# Nanobody mutations at the interface with a TonB C-terminal domain

The target is a TonB C-terminal domain-containing protein from Acidobacteriota.

Target sequence: MRVTYTPKPSYTDSARQNQVQGKVTLRVTFLASGGIGNISTVKGLPNGLTEQAIAAARAIRFTPAMVNGQPRSVTRQVEFNFAIY

Starting nanobody, numbered sequentially along the chain: EVQLVESGGGLVQAGGFLRLSCELRGSTDDNYFDAWFRQAPGKEREFVAGMQYVTIYAEFVKGRFTISRDNAKSTVYLQMSSLKPEDTAIYFCAREKAAISPDLVGTKPYWGRGTQVTVSS

Backbone model:
């Protein structure tokens, strides 16, 4: 599998105001069809940041994993780091 | 021209640790997705970890490996711990220029030559 596009996740106004920082960890299924499948949350953040990470994960573009020349669905851990500087 | 040089491989006992390095000569630009792949004998090359704005790990990593980047040294690292004999492979770093928008087609990746990791039981 080759990732060809990752969006930059957006802060929410409330998360910025409350200075929420850290990592959101998702499990994302990258389908053999080239689409994004199931997304489950391993570790979230409050104030809408988990929701922002899920939205960004759905916009990831990729070339599907290939096994013996056939596309395969794979599940991977995806981490989003939110920091205020 | 972009060149990728891996180092840090070697022989280690099960349960041990290694840090792989990939020197990214010719660029420190943030517009790249940098990744580690591995290939064991008789198997296809498989994704291990990659990073740009997000970090992505293969399921088999299960928190044992950490990818990181030091832009000052133009180097991408793979910190490996709790190593198992099934981690034995040639580890390759790769760099792909990420598309600026979802409507653009990405470029062909640059590959390193690989570094051998051997984990004994």
């Amino acid at each position: 599998m080759r990732v060809t596009y990752t969006p930059k996740p957006s802060y929410t106004d409330s998360a910025r105001q409350n200075q929420v920082q850290g990592k959101v960890t998702l499990r994302v299924t990258f389908l053999a069809s080239g689409g994004i499948g199931n997304i489950s949350t391993v570790k979230g953040l409050p104030n809408g940041l988990t929701e922002q990470a899920i939205a960004a994960a759905r916009a990831i573009r990729f070339t599907p994993a290939m096994v013996n020349g056939q596309p395969r669905s794979v599940t991977r851990q995806v981490e989003f780091n939110f920091a205020i500087y | 021209e972009v060149q990728l040089v891996e180092s840090g491989g070697g022989l280690v006992q099960a349960g041990g640790f290694l840090r792989l390095s990939c020197e990214l000569r010719g660029s420190t630009d943030d517009n790249y997705f940098d990744a580690w792949f591995r290939q064991a004998p008789g198997k296809e090359r498989e994704f291990v970890a990659g990073m740009q704005y997000v970090t992505i790990y293969a399921e088999f990593v299960k928190g044992r490996f950490t990818i990181s980047r030091d832009n000052a040294k133009s180097t991408v690292y793979l910190q490996m711990s709790s190593l198992k004999p099934e981690d034995t492979a040639i580890y390759f770093c790769a760099r792909e220029k990420a598309a600026i928008s979802p409507d653009l087609v990405g470029t062909k990746p640059y590959w390193g030559r690989g570094t051998q990791v051997t984990v004994s039981s």

All structures and binding outcomes here are computed predictions, not measurements.

## CDR3 and CDR2 beside target residues 4 to 8

Step 1 introduces Ala98→Asp into CDR3 of the starting binder, which serves as the template, or best design so far. Ala98 only grazes target Thr4. Next to the template, the variant is predicted to bind far worse. Asp98 makes no closer contact, and the pose shifts: binder Ile100 pairs with target Val3, while binder Phe33, Phe47 and Gln52 lose contacts. A carboxylate may be hard to accommodate here in the original pose.

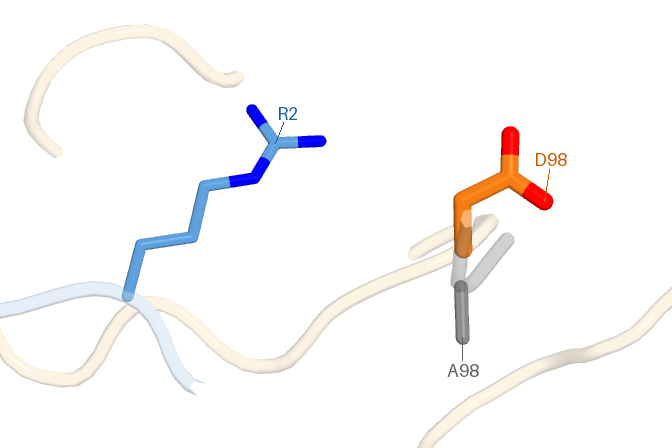
Ala98→Asp with target Arg2, the old binder laid onto the new pose; in close-ups, old side chains are gray, new ones orange and target residues blue. Here and below, any dashes link polar atoms that lie close in one sampled model; the description keeps to bonds found in a majority of the models.

Step 2 tests Ile100→Val at a CDR3 residue that brushes target Tyr5. Should the binder carry this mutation, its predicted affinity holds steady. Val100 has no consistent target contact, suggesting that the extra carbon of isoleucine contributes little. The template is unchanged.

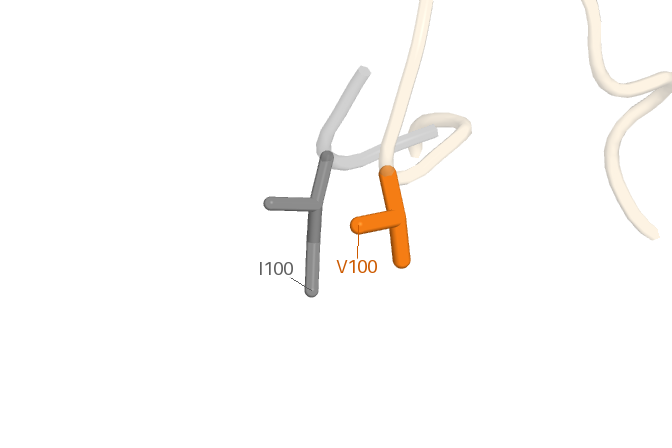
Ile100→Val, with no target residue close enough to draw.

Step 3 makes Tyr53→Phe in CDR2, where the ring lies against target Pro7 and Lys8. When this mutation enters the binder, modelled affinity stays about level. Phe53 keeps that packing and adds a backbone hydrogen bond to target Thr6. The hydroxyl appears dispensable, and the template stands.

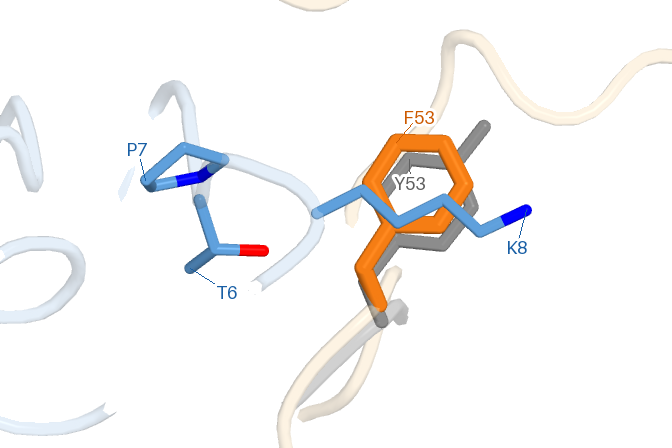
Tyr53→Phe with target Thr6, Pro7 and Lys8.

## Target Arg2 and the strand through Glu79

Step 4 combines Tyr57→Asp + Pro102→Trp. Tyr57, in CDR2, pairs its backbone with target Gln77 and packs against target Glu79. Pro102, in CDR3, contacts target Tyr5 and Arg61. Modelled with the target, the variant seems a far weaker binder, and no reliable pose emerges. Asp57 could repel target Glu79, or a bulky tryptophan could disturb the loop, but their effects cannot be separated.

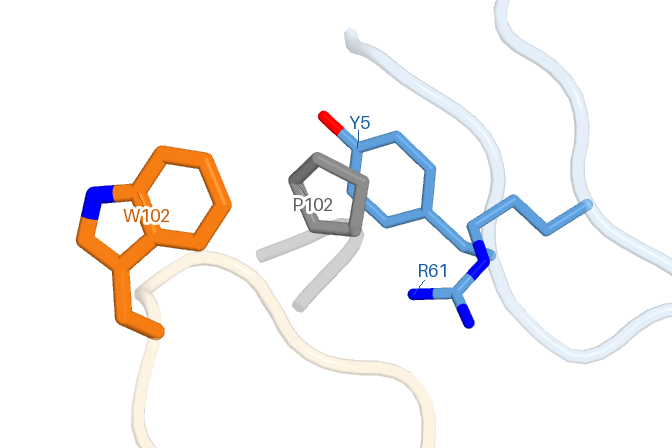
Pro102→Trp with target Tyr5 and Arg61, the variant laid onto the earlier design's pose.

Step 5 pairs Glu96→Gly + Ala98→Met in CDR3. Glu96 forms a salt bridge with target Arg2, while Ala98 sits lightly against target Thr4. The binder bearing both is predicted to engage the target far less tightly than the template does. Its placement is too uncertain to assign contacts. Losing the salt bridge is a plausible cause, although added flexibility or methionine's bulk may contribute.

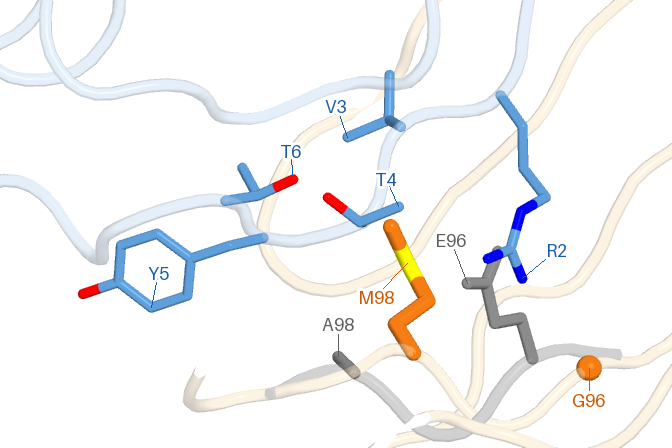
Glu96→Gly + Ala98→Met with target residues Arg2 through Thr6.

Step 6 applies Glu96→Ser alone, at the same partner of target Arg2. The result is a much weaker predicted hit than the template, again without a dependable pose. Serine is short and neutral, so this step supports the inference that the charge and reach of glutamate help anchor CDR3.

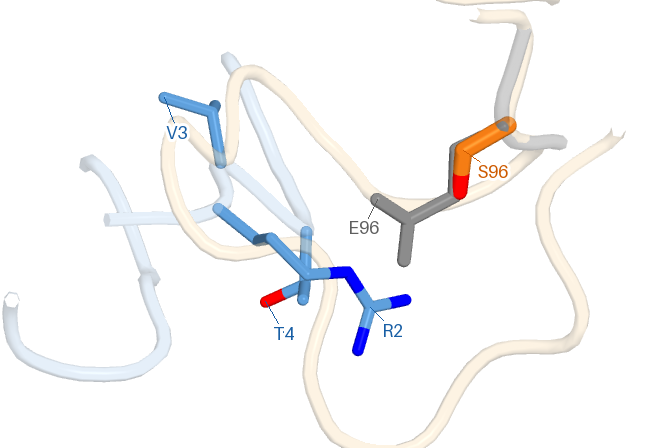
Glu96→Ser with target Arg2, Val3 and Thr4, the variant laid onto the earlier design's pose.

Step 7 introduces Thr55→Arg in CDR2, where the binder backbone pairs with that of target Glu79. Next to the template, the variant is predicted to bind about equally well. Arg55 preserves the pairing but forms no salt bridge with target Glu79. A contact made through the main chain probably leaves considerable freedom to the side chain. Thr55 stays.

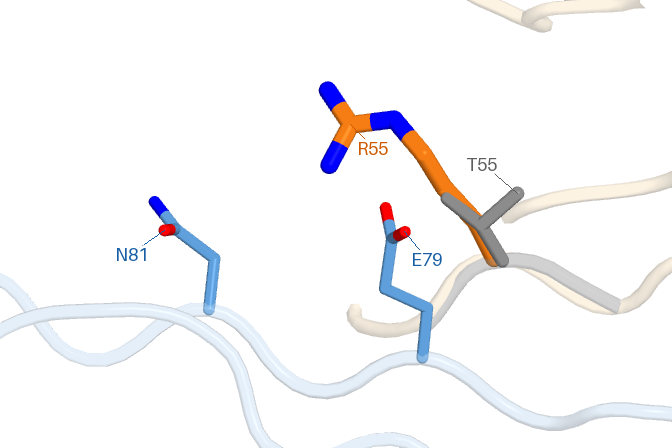
Thr55→Arg with target Glu79 and Asn81.

Step 8 tests Thr107→Glu in CDR3, whose backbone hydrogen-bonds to target Arg2 at this position. With this mutation, affinity is expected to rise, and the variant becomes the template. Glu107 keeps the backbone bond. Binder Gln52 gains a hydrogen bond to the target Thr6 backbone, while binder Pro102 loses contacts with target Tyr5 and Arg61. These changes do not clearly explain the gain. Longer-range attraction to the positively charged target is possible, but Glu107 makes no salt bridge.

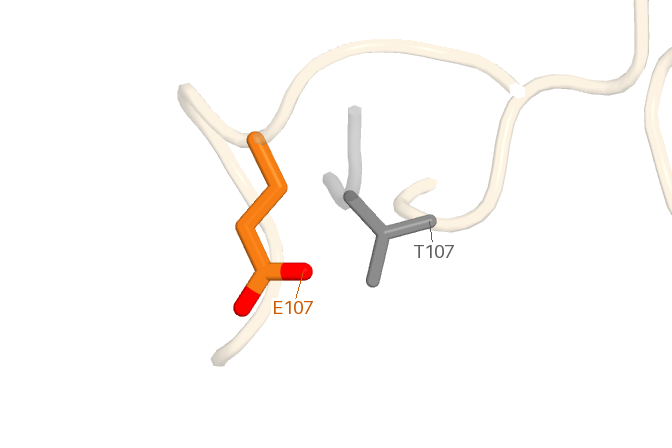
Thr107→Glu, with no target residue close enough to draw.

## Target Thr6 and the flanking binder loops

Step 9 makes Gln52→Arg in CDR2. Gln52 hydrogen-bonds to target Thr6, including its backbone. When arginine takes its place, predicted affinity falls sharply. Arg52 only skims that threonine, and binder Val54 loses its packing on target Val78. Glutamine's amide both donates and accepts hydrogen bonds, a role that the longer, donor-only arginine side chain probably cannot fill.

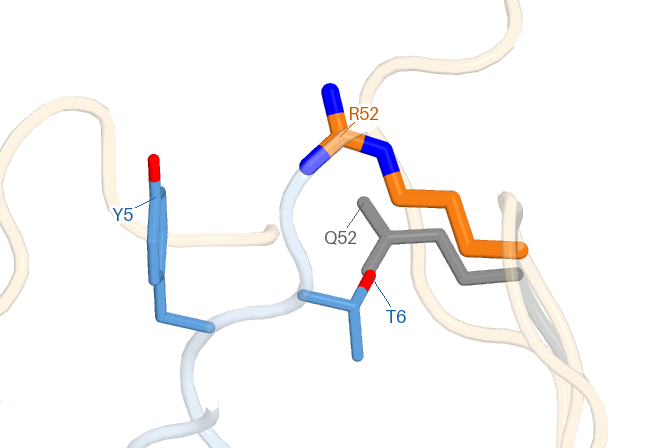
Gln52→Arg with target Tyr5 and Thr6.

Step 10 combines Gln52→His + Thr55→Tyr, at the residues bonded to target Thr6 and Glu79, respectively. In the modelled complex, the variant appears to be a weaker binder. Tyr55 retains the backbone pairing. His52 still hydrogen-bonds to target Thr6 but loses the bond to its backbone. The rigid imidazole may reproduce only part of glutamine's geometry, though this pair alone cannot establish that.

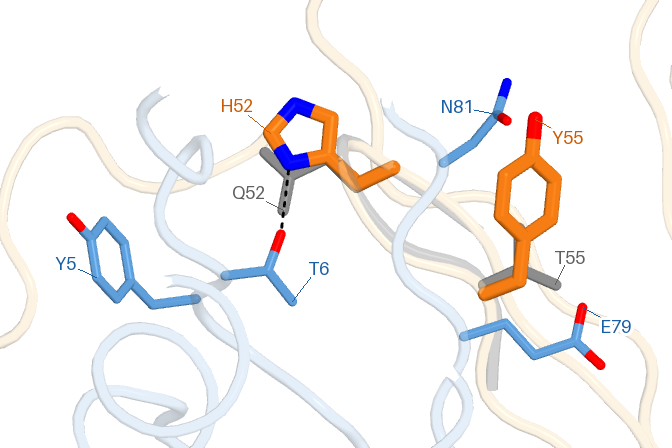
Gln52→His + Thr55→Tyr with target Tyr5, Thr6, Glu79 and Asn81.

Step 11 pairs Thr55→Ser + Ala99→Gly. Thr55 pairs backbones with target Glu79, and Ala99, in CDR3, does so with target Thr4. The binder bearing these mutations is predicted to engage less tightly than the template does. Both pairings survive, while binder Phe33 loses contact with target Thr6. Serine and glycine favor extended strands less than the residues they replace, so either could make pairing more costly.

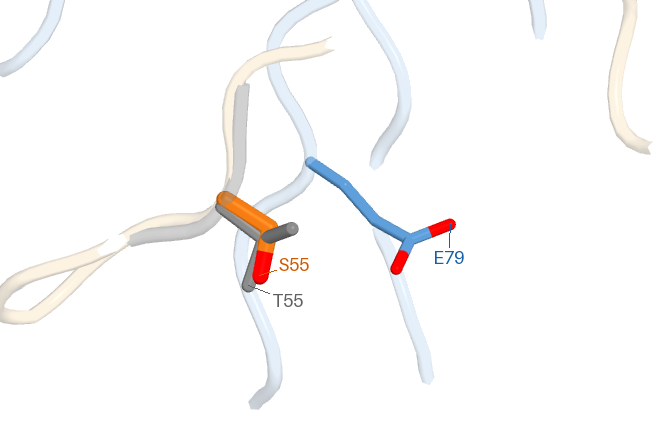
Thr55→Ser with target Glu79.

Step 12 introduces Ile100→Leu, at a residue with no persistent target contact in the current template. The variant is a comparable predicted hit and is not carried forward. Leu100 also stays clear of the target, although binder Ala98 now packs against target Thr4. As with valine, exchanging similar aliphatic side chains here seems to matter little.

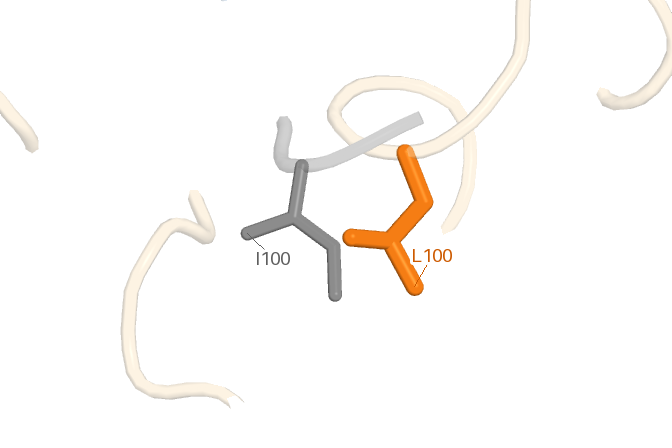
Ile100→Leu, with no target residue close enough to draw.

Step 13 combines Tyr53→Ser + Val54→Thr in CDR2. Tyr53 rests on target Pro7 and Lys8 and bonds through its backbone to target Thr6. Val54 packs against target Thr6, Val78 and Phe80. Next to the template, the variant is predicted to bind far worse, with no trustworthy pose. Removing the ring and placing a hydroxyl in a largely nonpolar site could each be responsible.

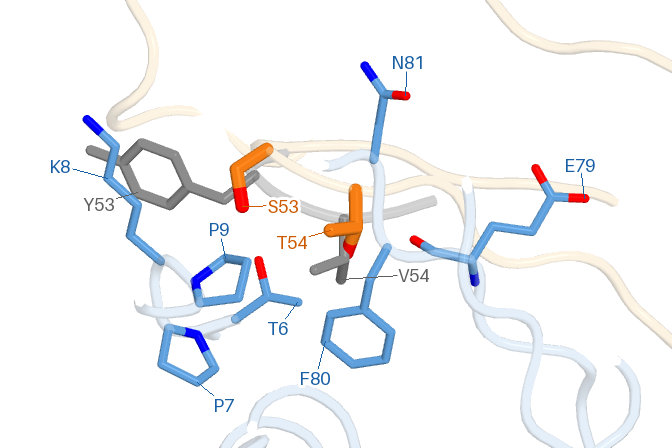
Tyr53→Ser + Val54→Thr with target Thr6 through Pro9 and Glu79 through Asn81, the variant laid onto the earlier design's pose.

Step 14 tests Tyr53→Trp + Val54→Ala, at the same residues facing target Thr6 through Lys8, Val78 and Phe80. Should the binder carry both, its predicted affinity rises, and this variant becomes the template. Trp53 keeps the tyrosine's contacts. Ala54 gives up target Val78, retains its other packing and adds a backbone hydrogen bond to target Thr6. Binder Gln52 also packs against that threonine, while binder Glu107 loses its bond to target Arg2. A broader ring beside a smaller nonpolar residue may seat the loop more closely, but neither mutation is tested alone.

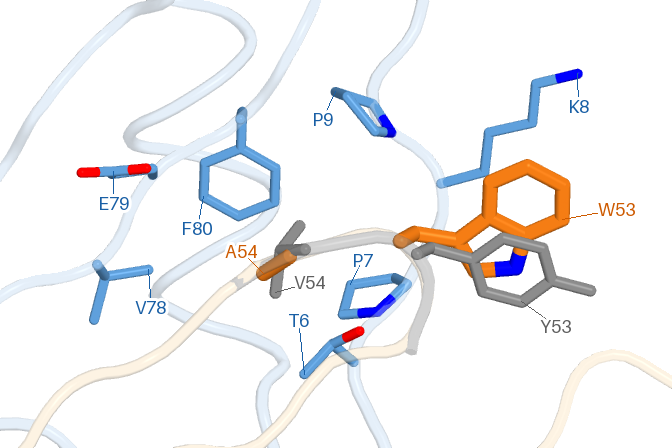
Tyr53→Trp + Val54→Ala with target Thr6 through Pro9 and Val78 through Phe80.

## The backbone pairings and their neighbors

Step 15 introduces Ala99→Ser + Pro109→Leu in CDR3. Ala99 pairs with the target Thr4 backbone, and Pro109 lies against target Arg2. When both mutations enter the binder, computed affinity drops steeply. The new residues keep those contacts, but packing is lost between binder Phe37 and target Arg2, and between binder Glu96 and target Thr4. Binder Ala98 and Ile100 now meet target Tyr5. The loop may sit differently, through the added hydroxyl, the loss of proline's rigidity, or both.

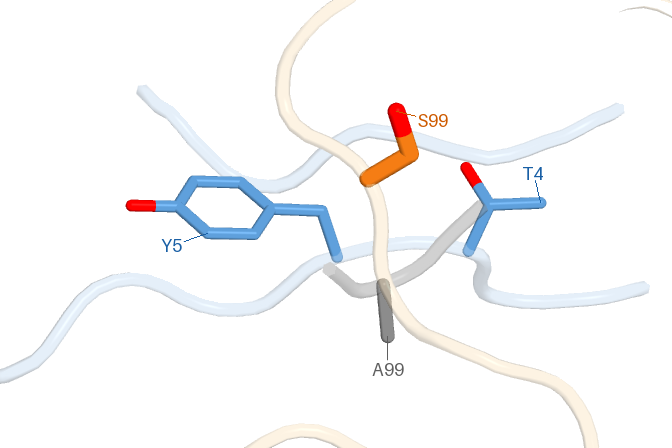
Ala99→Ser with target Thr4 and Tyr5.

Step 16 makes Tyr57→Gly, at the residue that pairs with target Gln77 and packs against target Glu79. Modelled in the complex, the variant seems a much weaker binder. Gly57 loses both interactions and only grazes target Arg76 and Gln77. Binder Phe33, Phe37 and Glu96 also lose packing, suggesting that the tyrosine helps position the wider interface.

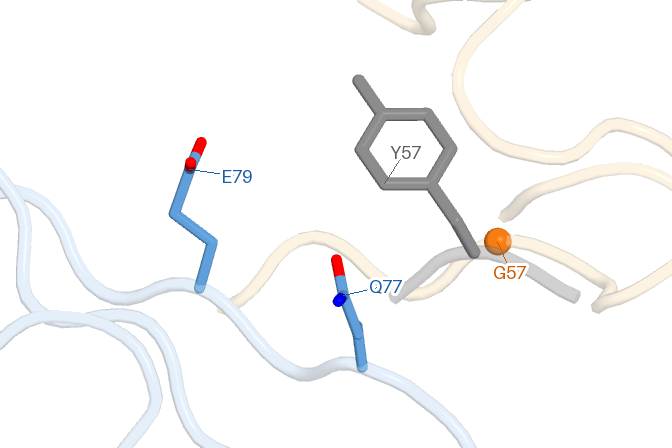
Tyr57→Gly with target Gln77 and Glu79.

Step 17 combines Tyr57→Asp + Glu96→Leu. Tyr57 contacts target Gln77 and Glu79, while Glu96 bridges to target Arg2 and packs against target Thr4. The binder bearing this pair is predicted to engage far less tightly than the template does. Asp57 merely brushes target Arg76, Leu96 touches target Arg2 without a salt bridge, and binder Ala99 loses its backbone pairing. Other substitutions at each position are damaging alone, so both mutations probably contribute.

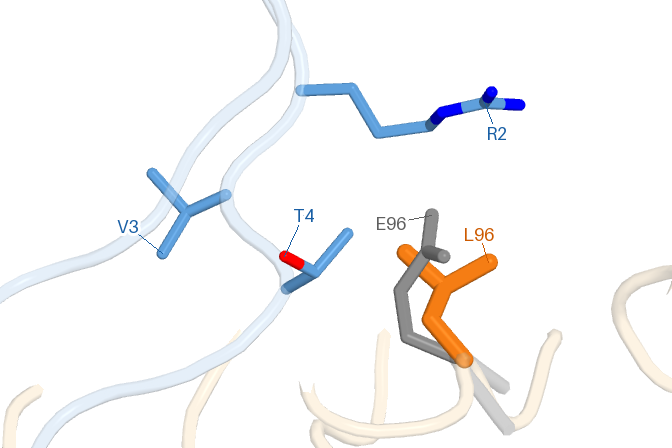
Glu96→Leu with target Arg2, Val3 and Thr4.

Step 18 tests Tyr57→Asn, again at the partner of target Gln77 and Glu79. The variant is a far weaker predicted hit. Asn57 preserves the backbone pairing but not the packing on target Glu79, and binder Phe33, Phe37 and Glu96 lose packing as they do with glycine. The pairing alone therefore appears insufficient, and the aromatic side chain probably matters.

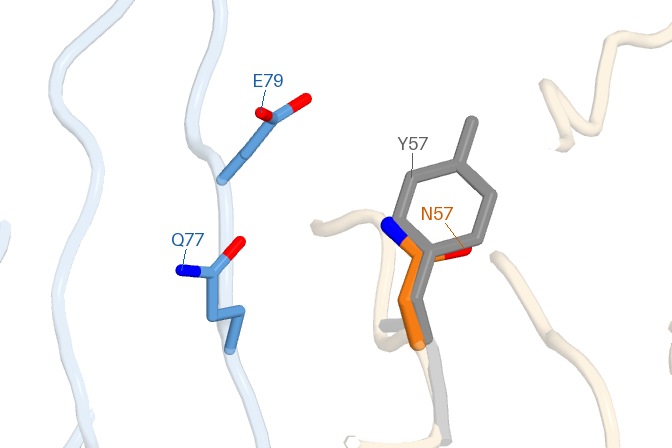
Tyr57→Asn with target Gln77 and Glu79.

Step 19 applies Thr55→Tyr alone, at the backbone partner of target Glu79. Next to the template, the variant is predicted to bind about equally well and is not adopted. Tyr55 keeps the pairing, and binder Glu59 regains contact with target Thr75. This tolerance points to His52 as the likelier cause of the loss in step 10, although the templates differ.

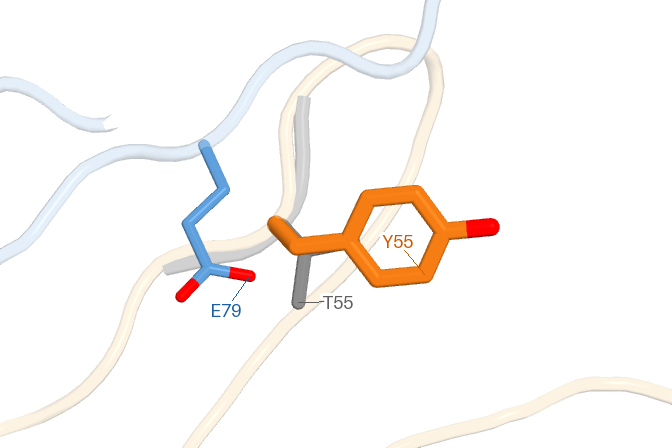
Thr55→Tyr with target Glu79.

## What the target wants from a binder

The best design is the step 14 template, carrying Tyr53→Trp + Val54→Ala + Thr107→Glu. It is predicted to bind far better than the starting nanobody, with a confidently modelled interface.

Final sequence: EVQLVESGGGLVQAGGFLRLSCELRGSTDDNYFDAWFRQAPGKEREFVAGMQWATIYAEFVKGRFTISRDNAKSTVYLQMSSLKPEDTAIYFCAREKAAISPDLVGEKPYWGRGTQVTVSS

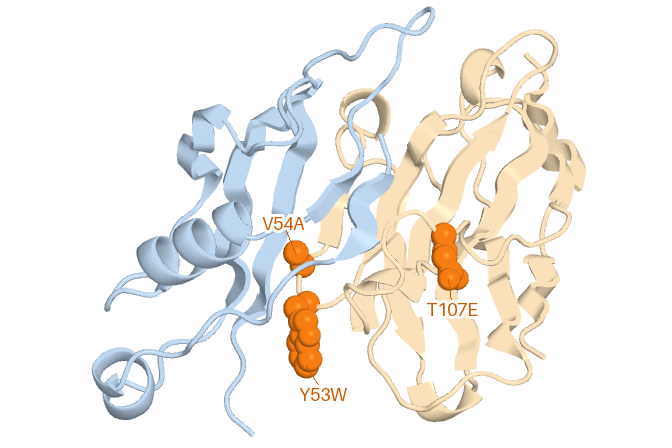
The whole final complex, with the target pale blue, the binder pale orange and the side chains that differ from the start as orange spheres.

The predictions favor a binder that pairs backbones with two target strands: binder positions 55 and 57 with target Glu79 and Gln77, and binder position 99 with target Thr4. Among side chains, they favor binder Glu96 against target Arg2, Gln52 bonded to target Thr6, and Tyr57 over target Glu79. They also favor an aromatic ring at binder position 53 against target Pro7 and Lys8, best as tryptophan together with alanine at 54. Glutamate is preferred to threonine at binder position 107, for reasons the contacts leave open.

The final model also places binder Phe33 and Ile56 against target Val3, and binder Glu59 in a salt bridge with target Arg27, but these positions are untested. Binder position 55 tolerates arginine or tyrosine, and position 100 tolerates valine or leucine.

The predictions argue against neutralizing binder Glu96, replacing Tyr57 with a small residue, putting arginine or probably histidine at 52, and introducing aspartate at 98. Small polar residues at both 53 and 54 also fare poorly. Binder Ala99, Pro102 and Pro109 are safest retained, although they are changed only alongside other mutations.